# A nanobody against a bacterial GNAT family N-acetyltransferase

The target, a bacterial GNAT family N-acetyltransferase: MNPSIRTARLSDIPAIMALRLNVRENRLQDPGRITQACYLSYLTGRRRTWVAEDETQLLGFVCSDRDDARIWALFIAPESEGKGIGKALLQQAVDWLHAGGCHKLQLSTEPGTRAEGFYRHLGWQSLGLTEEGEVGFLLTSPSD

The starting nanobody: EVQLVESGGGLVQAGGSLRLSCVASGITGDDYLLAWYRQPPGNERDWVATIYREYIDYADSVKGRFTVSRDNAKNTLYLQMNSLEPEDTATYYCWDVENQIWGQGTLVTVSS

Here is the predicted structure of the unmutated complex.
Amino acid sequence: MNPSIRTARLSDIPAIMALRLNVRENRLQDPGRITQACYLSYLTGRRRTWVAEDETQLLGFVCSDRDDARIWALFIAPESEGKGIGKALLQQAVDWLHAGGCHKLQLSTEPGTRAEGFYRHLGWQSLGLTEEGEVGFLLTSPSD
Amino acid sequence: EVQLVESGGGLVQAGGSLRLSCVASGITGDDYLLAWYRQPPGNERDWVATIYREYIDYADSVKGRFTVSRDNAKNTLYLQMNSLEPEDTATYYCWDVENQIWGQGTLVTVSS
């Protein structure tokens, strides 16, 4: 089992940004310095980022936010899809949000994407379209 | 190898001020993301402030009272704490995100 999950470091941000630009769904409209600043804000404080990696490359990452009880980003390298990495990263973020007292977790994603199906399969409840045109999802855990 | 050493803690009355220092050996320039955390007695460490180049962020509980800064020539991170309250009593730590290294901490006690 080569993939491992750990907290992100400053030096991971270039690879995180490159991975985010390489996905074909949920594409960024304006990559740049503002995007780097967003990822920096997810390294400390009430936000946290984890990466999945093997010996040679970044395979995926997840960013979460305890102030909003939110998974802000979850992305997997295209060549690493379908191997359970997304579920493992999501569980890491869910566990961390729960440990911080967040019990009604939310996220959103583009409609009609594989990510939408992924969240439905894992039991997240669809909240319909947001005004921004994404599908909102909610996870409420009674066991916490 | 990065090492972080905090200093400047002490006993201060409510309403007072203190300036904490964190000397970072093995770090040069401003290309490191550094943070202040604090651990109140009997509690977990809480985030206080983060600085990386022009990026600066504060916990809501300290905004307007605390200011983080750095002096790259001295490899030193500062935390200026004003209008101190008894709830600010804690051991204050600096933390280097890249190397996942904490300092030893410096105790601040705010008495009323």
């Amino acid at each position: 089992m080569n993939p491992s999950i750990r907290t992100a470091r400053l030096s991971d941000i270039p690879a995180i940004m490159a991975l985010r630009l390489n996905v074909r769904e949920n594409r960024l409209q304006d990559p740049g310095r503002i995007t780097q600043a967003c990822y920096l804000s997810y390294l400390t404080g009430r936000r946290r980022t984890w990466v999945a990696e093997d010996e040679t490359q970044l395979l995926g990452f997840v960013c979460s936010d305890r102030d909003d009880a939110r998974i802000w980003a979850l992305f997997i390298a295209p060549e690493s899809e379908g191997k359970g990495i997304g579920k493992a990263l999501l569980q890491q973020a869910v566990d961390w949000l729960h440990a911080g007292g967040c019990h009604k977790l939310q996220l959103s994603t583009e409609p009609g994407t594989r990510a939408e199906g992924f969240y439905r399969h894992l039991g997240w409840q669809s909240l319909g379209l947001t005004e921004e045109g994404e599908v909102g999802f909610l996870l409420t855990s009674p066991s916490d | 190898e990065v090492q972080l050493v905090e200093s400047g803690g002490g006993l201060v009355q409510a309403g007072g001020s203190l300036r904490l220092s964190c000397v970072a050996s093995g770090i040069t320039g401003d290309d490191y993301l550094l943070a202040w955390y604090r651990q109140p007695p009997g509690n977990e460490r809480d985030w206080v402030a983060t600085i990386y180049r022009e990026y600066i962020d504060y916990a809501d509980s300290v905004k307007g009272r605390f200011t983080v800064s750095r002096d790259n020539a001295k490899n030193t991170l500062y935390l200026q704490m004003n209008s101190l309250e008894p709830e600010d009593t804690a051991t204050y730590y600096c933390w280097d995100v890249e190397n996942q290294i904490w300092g030893q901490g410096t105790l601040v006690t705010v008495s009323s």

The site joins two stretches of the target, T7 to S11 and A37 to R46. Its helices supply the hydrophobic L10, L40 and L43 and the polar S11 and S41, while its loops supply A8, R9, T44 and G45. Residues are numbered sequentially along each chain, without an antibody numbering scheme.

Every structure and binding outcome here comes from computation, not from experiment. Each round alters the parent sequence, meaning the best design so far.

## CDR3, CDR1 and the target's two stretches

What happens with E to Y at position 98, in CDR3? The modelled interface deteriorates sharply. The binder's E98 lies against target R9 and S11, hydrogen bonding to S11 and to the backbone of L10 and S11. With tyrosine, the nanobody has no reliable placement. A bulky, neutral ring probably cannot replace a carboxylate that accepts hydrogen bonds beside a positive arginine.

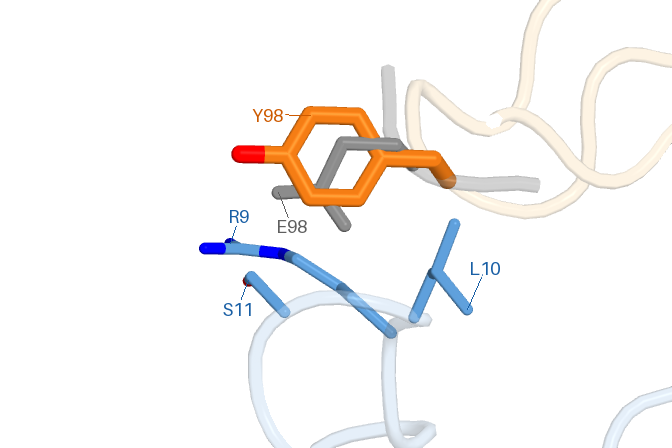
E to Y at position 98 beside target R9, L10 and S11, with the old side chain gray, the new one orange and target residues blue. Throughout, dashed lines are the polar contacts of just the one model drawn; only those that persist from model to model count as bonds in the text.

How about L to I at position 33, in CDR1? The variant is a far poorer predicted binder. The original leucine rests on target L43, whereas its isomer yields no convincing complex. Isoleucine branches closer to the backbone, so shape seems to matter here as well as hydrophobicity.

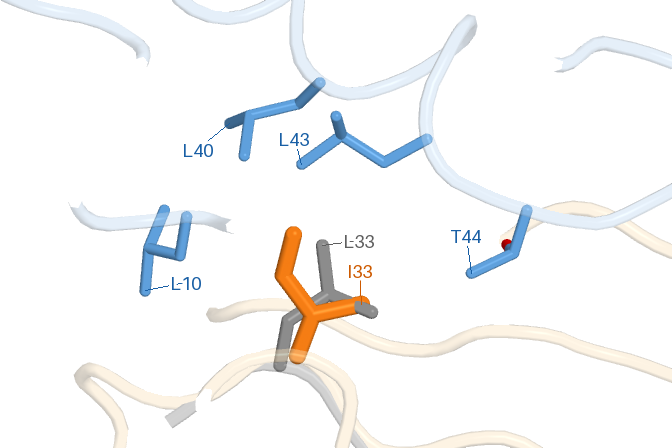
L to I at position 33, with target L10, L40, L43 and T44.

What follows from A to F at position 35 in CDR1, together with W to L at position 95 in CDR3? The pair is predicted to be very harmful. In the parent sequence, A35 grazes target T44 and W95 presses against it; the variant cannot be placed with confidence. Crowding at 35, loss of the broad ring at 95, or both could be responsible.

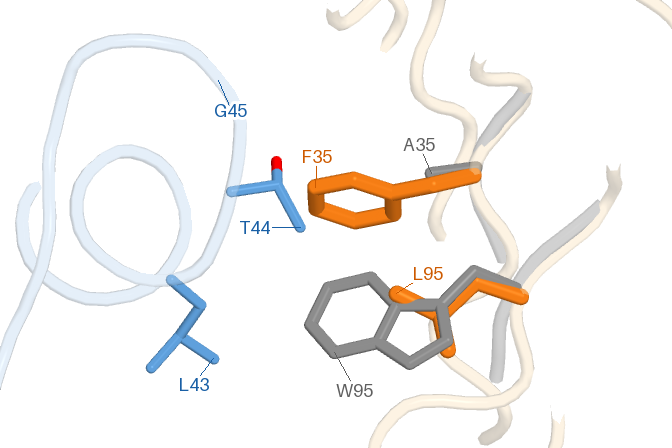
A to F at position 35 and W to L at position 95, laid onto the earlier design's pose, with target L43, T44 and G45.

And D to N at position 31 with Y to F at position 32, both in CDR1? The modelled interface improves, and this becomes the parent sequence. One substitution removes a negative charge and the other a hydroxyl, yet both positions only brush target L10, before and after. The contacts do not explain the gain, and neither substitution can claim it alone.

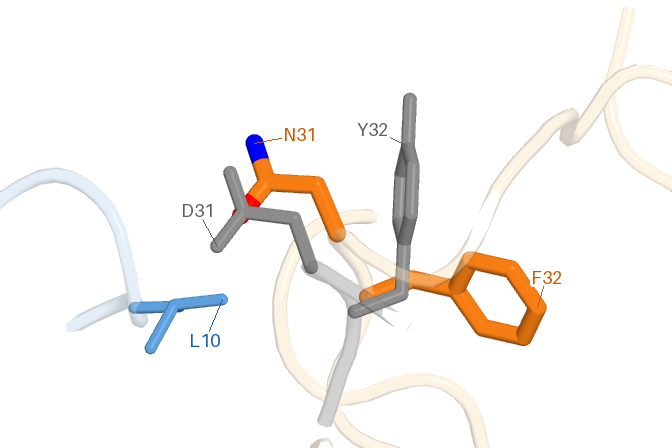
D to N at position 31 and Y to F at position 32, with target L10.

## CDR1 and CDR2 along the target's leucines

Where do L to V at position 33 and T to R at position 50, in CDR2, take the design? It is expected to be a much weaker binder. The binder's L33 now leans on target L10, and its T50 hydrogen bonds to target T44. The variant has no dependable binding mode. Valine may be too short, or arginine too long for the place threonine occupies.

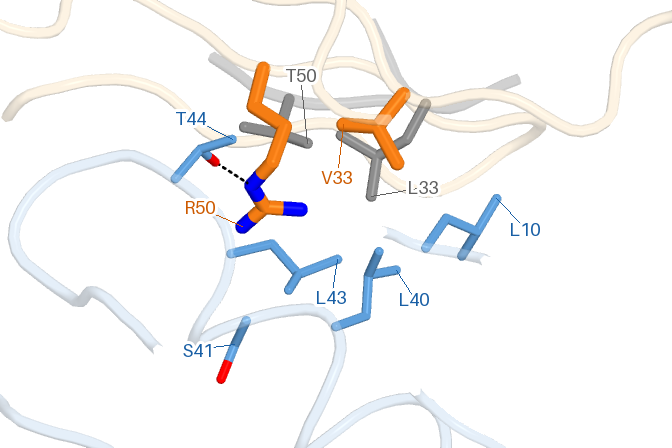
L to V at position 33 and T to R at position 50, with target L10, L40, S41, L43 and T44.

What if A to K at position 35 accompanies Y to F at position 52, in CDR2? The modelled interface deteriorates greatly. The parent's A35 sits at the edge of target T44 and its Y52 covers target L10 and L40, but no credible complex emerges for the variant. Phenylalanine keeps the ring, which makes a buried lysine charge a plausible cause, though this round cannot separate the two.

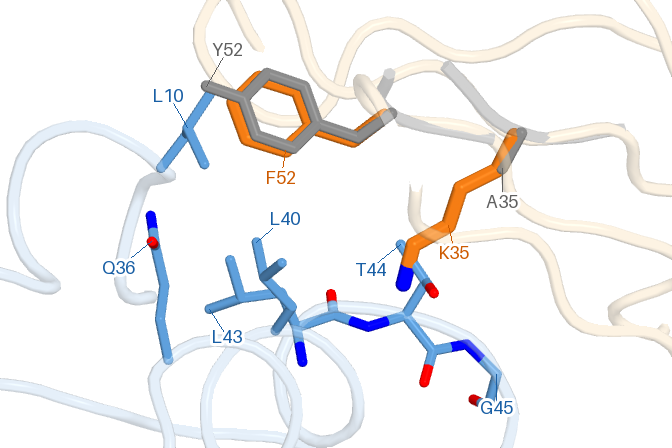
Y to F at position 52 and A to K at position 35, laid onto the earlier design's pose, with target L10, Q36, L40, L43, T44 and G45.

How does A to H at position 35 fare alongside Y to I at position 55, in CDR2? This is a far poorer predicted binder. The parent's A35 scarcely reaches target T44, while its Y55 lies across target L40 and S41. The variant's placement is uncertain. Every larger residue tried at 35 has accompanied a loss, hinting at limited room, but always with a second substitution.

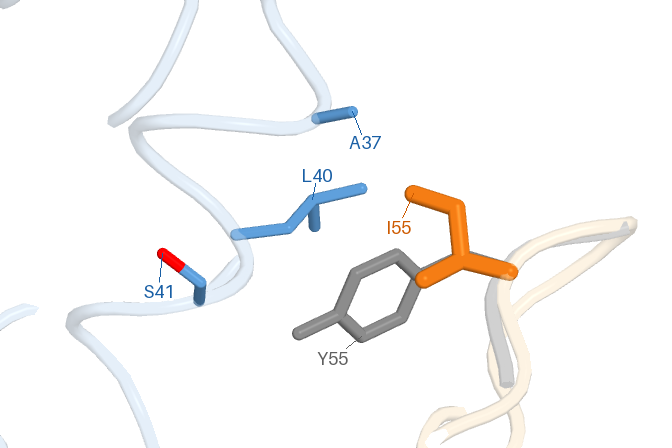
Y to I at position 55, laid onto the earlier design's pose, with target A37, L40 and S41.

What comes of L to K at position 33 with Y to G at position 55? Together they are predicted to be severely harmful. The parent's L33 meets target L10 and its Y55 meets target L40 and S41, while the variant finds no trustworthy position. Lysine brings a charge toward leucines and glycine removes a whole ring, and either might be enough.

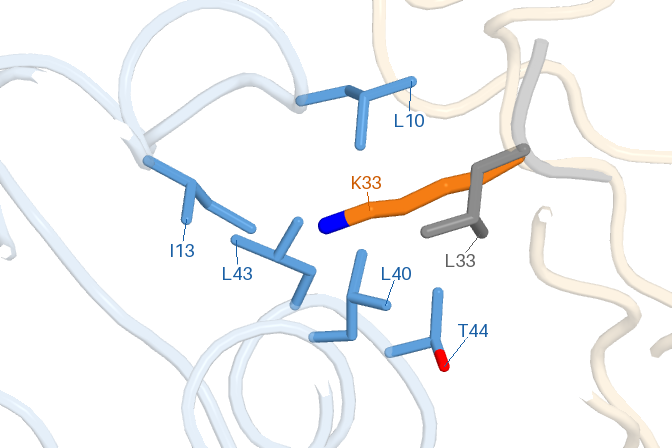
L to K at position 33, laid onto the earlier design's pose, with target L10, I13, L40, L43 and T44.

What about L to M at position 33? The result is a better predicted binder, and M33 is carried forward. Where leucine touches target L10, methionine reaches L10, L40 and L43. Its long, flexible, unbranched side chain probably settles among these leucines in a way that neither leucine nor isoleucine can.

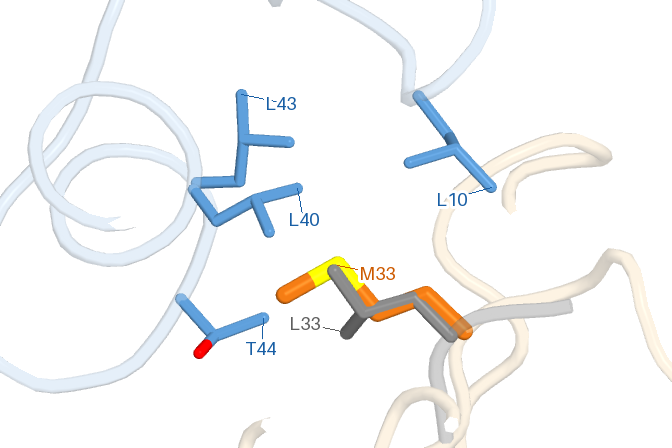
L to M at position 33, with target L10, L40, L43 and T44.

How does the new parent sequence respond to M to Y at position 33 and Y to L at position 55? Its modelled interface deteriorates markedly. Y33 keeps the contacts with target L10, L40 and L43, adds T44, and hydrogen bonds to the backbone of L40. The binder's Q100 also gains contact with target R9 and a hydrogen bond to the backbone of A8.

Against that, L55 has no lasting hold on the target, the binder's T50 stops packing against target T44, and its E98 stops packing against target R9. The interface appears to shift, and the new contacts seem not to repay those surrendered.

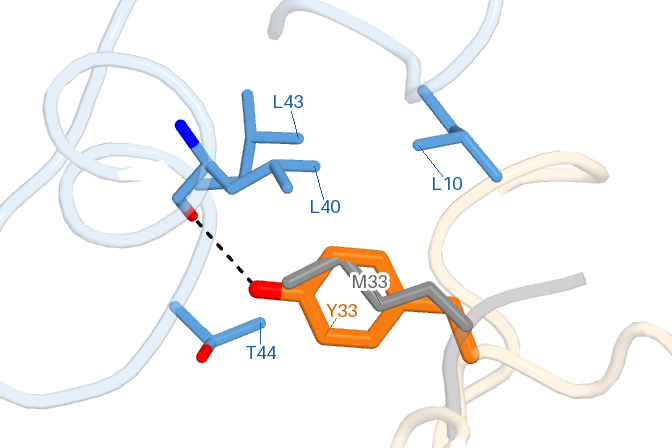
M to Y at position 33, with target L10, L40, L43 and T44.

## The CDR2 face

What does T to N at position 50 do? A much weaker binder is expected. Asparagine still touches target T44 but lacks threonine's hydrogen bond to it. The binder's Y37 gains a hydrogen bond to target T44, its M33 loses target L40, and its Y55 trades target S41 for A37. Polarity alone seems insufficient; the placement of threonine's hydroxyl probably counts.

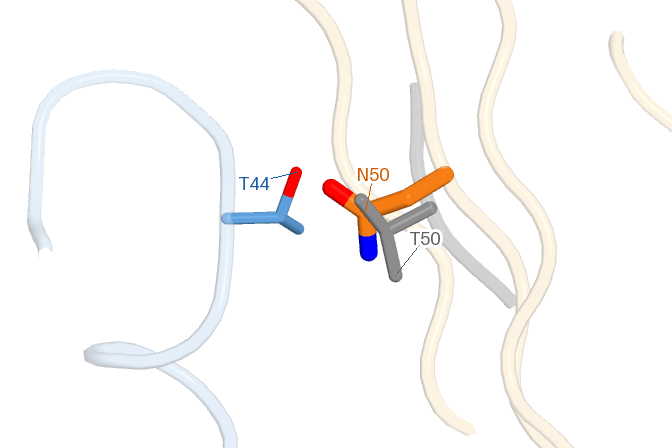
T to N at position 50, with target T44.

And Y to F at position 55? This substitution is predicted to be highly harmful. Tyrosine rests on target L40 and S41, and without its hydroxyl the nanobody cannot be positioned reliably. That suggests the hydroxyl matters, but no hydrogen bond from it to the target is seen, so the contacts leave the reason open.

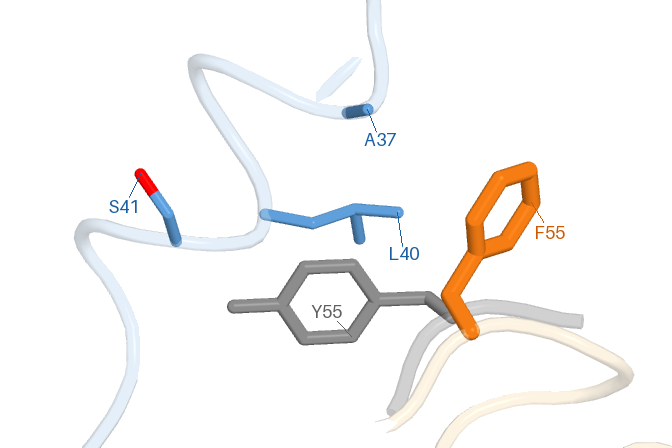
Y to F at position 55, laid onto the earlier design's pose, with target A37, L40 and S41.

What is the effect of Y to H at position 52? It is predicted to be harmless but brings no clear gain, so the parent sequence keeps Y52. Histidine covers target L10 and L40 just as tyrosine does. A flat ring against these leucines may be most of what the position needs.

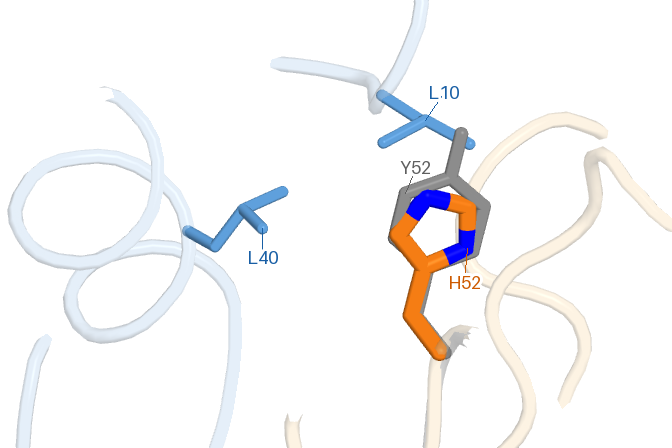
Y to H at position 52, with target L10 and L40.

## CDR3 and the target segment from A8 to S11

Where does V to Q at position 97, in CDR3, lead? The design is expected to be a stronger binder, and Q97 joins the parent sequence. Valine contacts target L43. Glutamine keeps that contact, lies against target R9 and hydrogen bonds to the backbone of A8 and L10. Its longer side chain apparently delivers an amide to backbone groups with which valine cannot pair.

Meanwhile, the binder's M33 exchanges target L10 for T44, and its Y37 loses a hydrogen bond to the backbone of target G45. The gains seem to outweigh these losses.

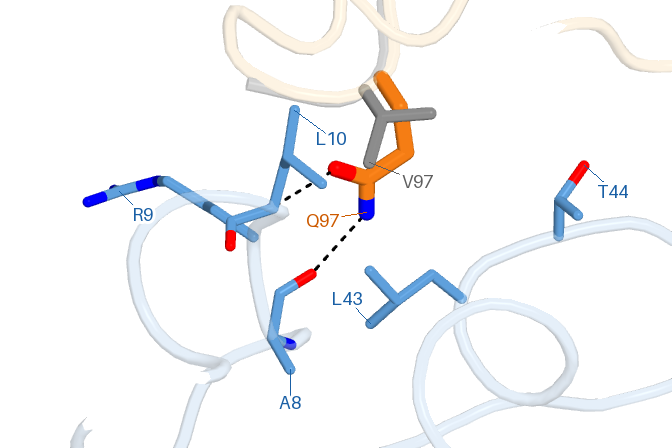
V to Q at position 97, with target A8, R9, L10, L43 and T44.

## The target surface from A37 to T44

What happens with A to G at position 35 and T to G at position 50? The modelled interface deteriorates steeply. Neither glycine keeps a consistent contact, so target T44 loses the light touch of the binder's A35 and both the packing and hydrogen bond of its T50. This agrees with the asparagine result at 50, although added backbone flexibility could also contribute.

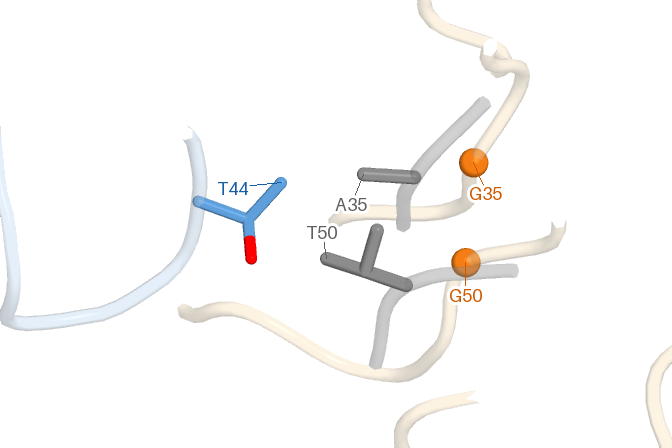
T to G at position 50 and A to G at position 35, with target T44.

How do Y to G at position 52 and Y to N at position 55 turn out? They make a far poorer predicted binder. Between them, the parent's tyrosines cover target L10, L40 and S41, and without them no believable complex forms in the model. Glycine and asparagine probably offer too little surface to those leucines.

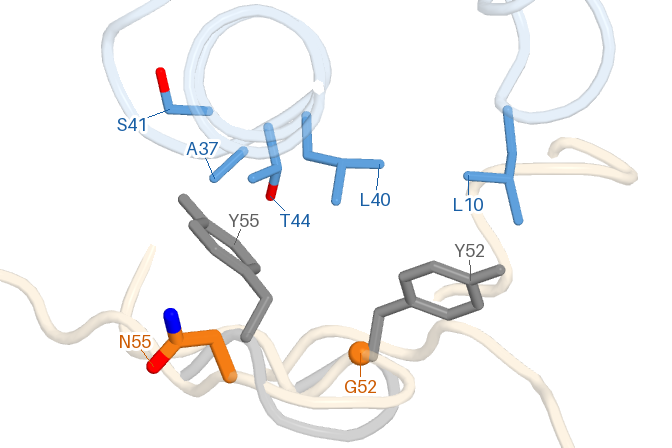
Y to N at position 55 and Y to G at position 52, laid onto the earlier design's pose, with target L10, A37, L40, S41 and T44.

What of N to I at position 31 with Y to E at position 55? The pair is predicted to be harmful, though less drastically than in the previous round. Position 31 only skims target L10 either way, while E55 gives up tyrosine's contacts with target L40 and S41. The binder's Y37 regains its hydrogen bond to the backbone of target G45, its W95 meets target T44, and its Q100 meets target T7. These may soften the loss, for which the missing tyrosine is the likelier but unproven cause.

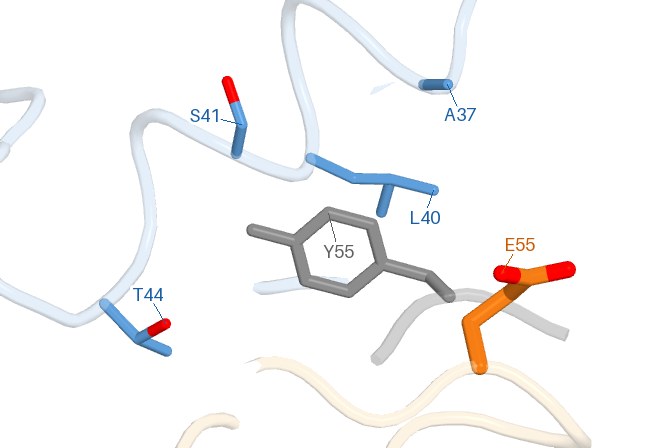
Y to E at position 55, with target A37, L40, S41 and T44.

## The whole interface

The best design carries D to N at position 31, Y to F at position 32, L to M at position 33 and V to Q at position 97. It is a far better predicted binder than the starting nanobody, and its interface is modelled with confidence.

Its sequence: EVQLVESGGGLVQAGGSLRLSCVASGITGDNFMLAWYRQPPGNERDWVATIYREYIDYADSVKGRFTVSRDNAKNTLYLQMNSLEPEDTATYYCWDQENQIWGQGTLVTVSS

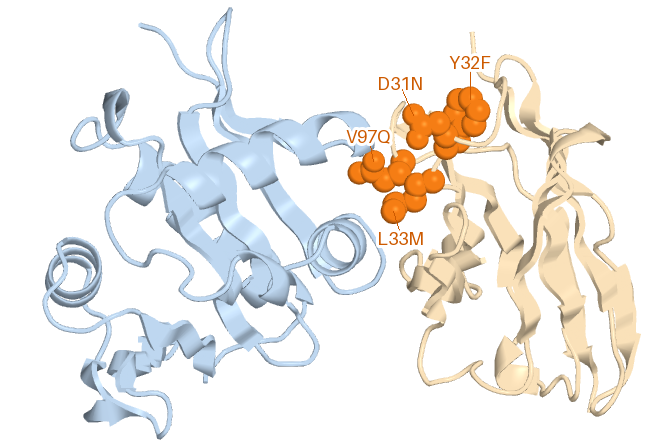
The whole final complex, with the target pale blue, the binder pale orange and the side chains that differ from the start as orange spheres.

So what does this target want from a binder? Along target A8 to S11, the predictions favor side chains that hydrogen bond to the backbone: glutamine at binder position 97 and glutamate at 98. Over the target's leucines, they favor flexible, hydrophobic methionine at binder position 33, a ring such as tyrosine or histidine at 52, and tyrosine, hydroxyl included, at 55.

At target T44 they favor the small hydrogen-bonding threonine at binder position 50, while the framework's W47, never varied, rests on target G45. The binder's N31 and F32 are favored as a pair, for reasons that remain unclear.

The predictions argue against isoleucine at binder position 33, asparagine at 50, phenylalanine at 55 and tyrosine at 98. More tentatively, since these changes come only in pairs, they discourage replacing the binder's A35 or W95, putting charges against the target's leucines, and cutting contacting side chains down to glycine.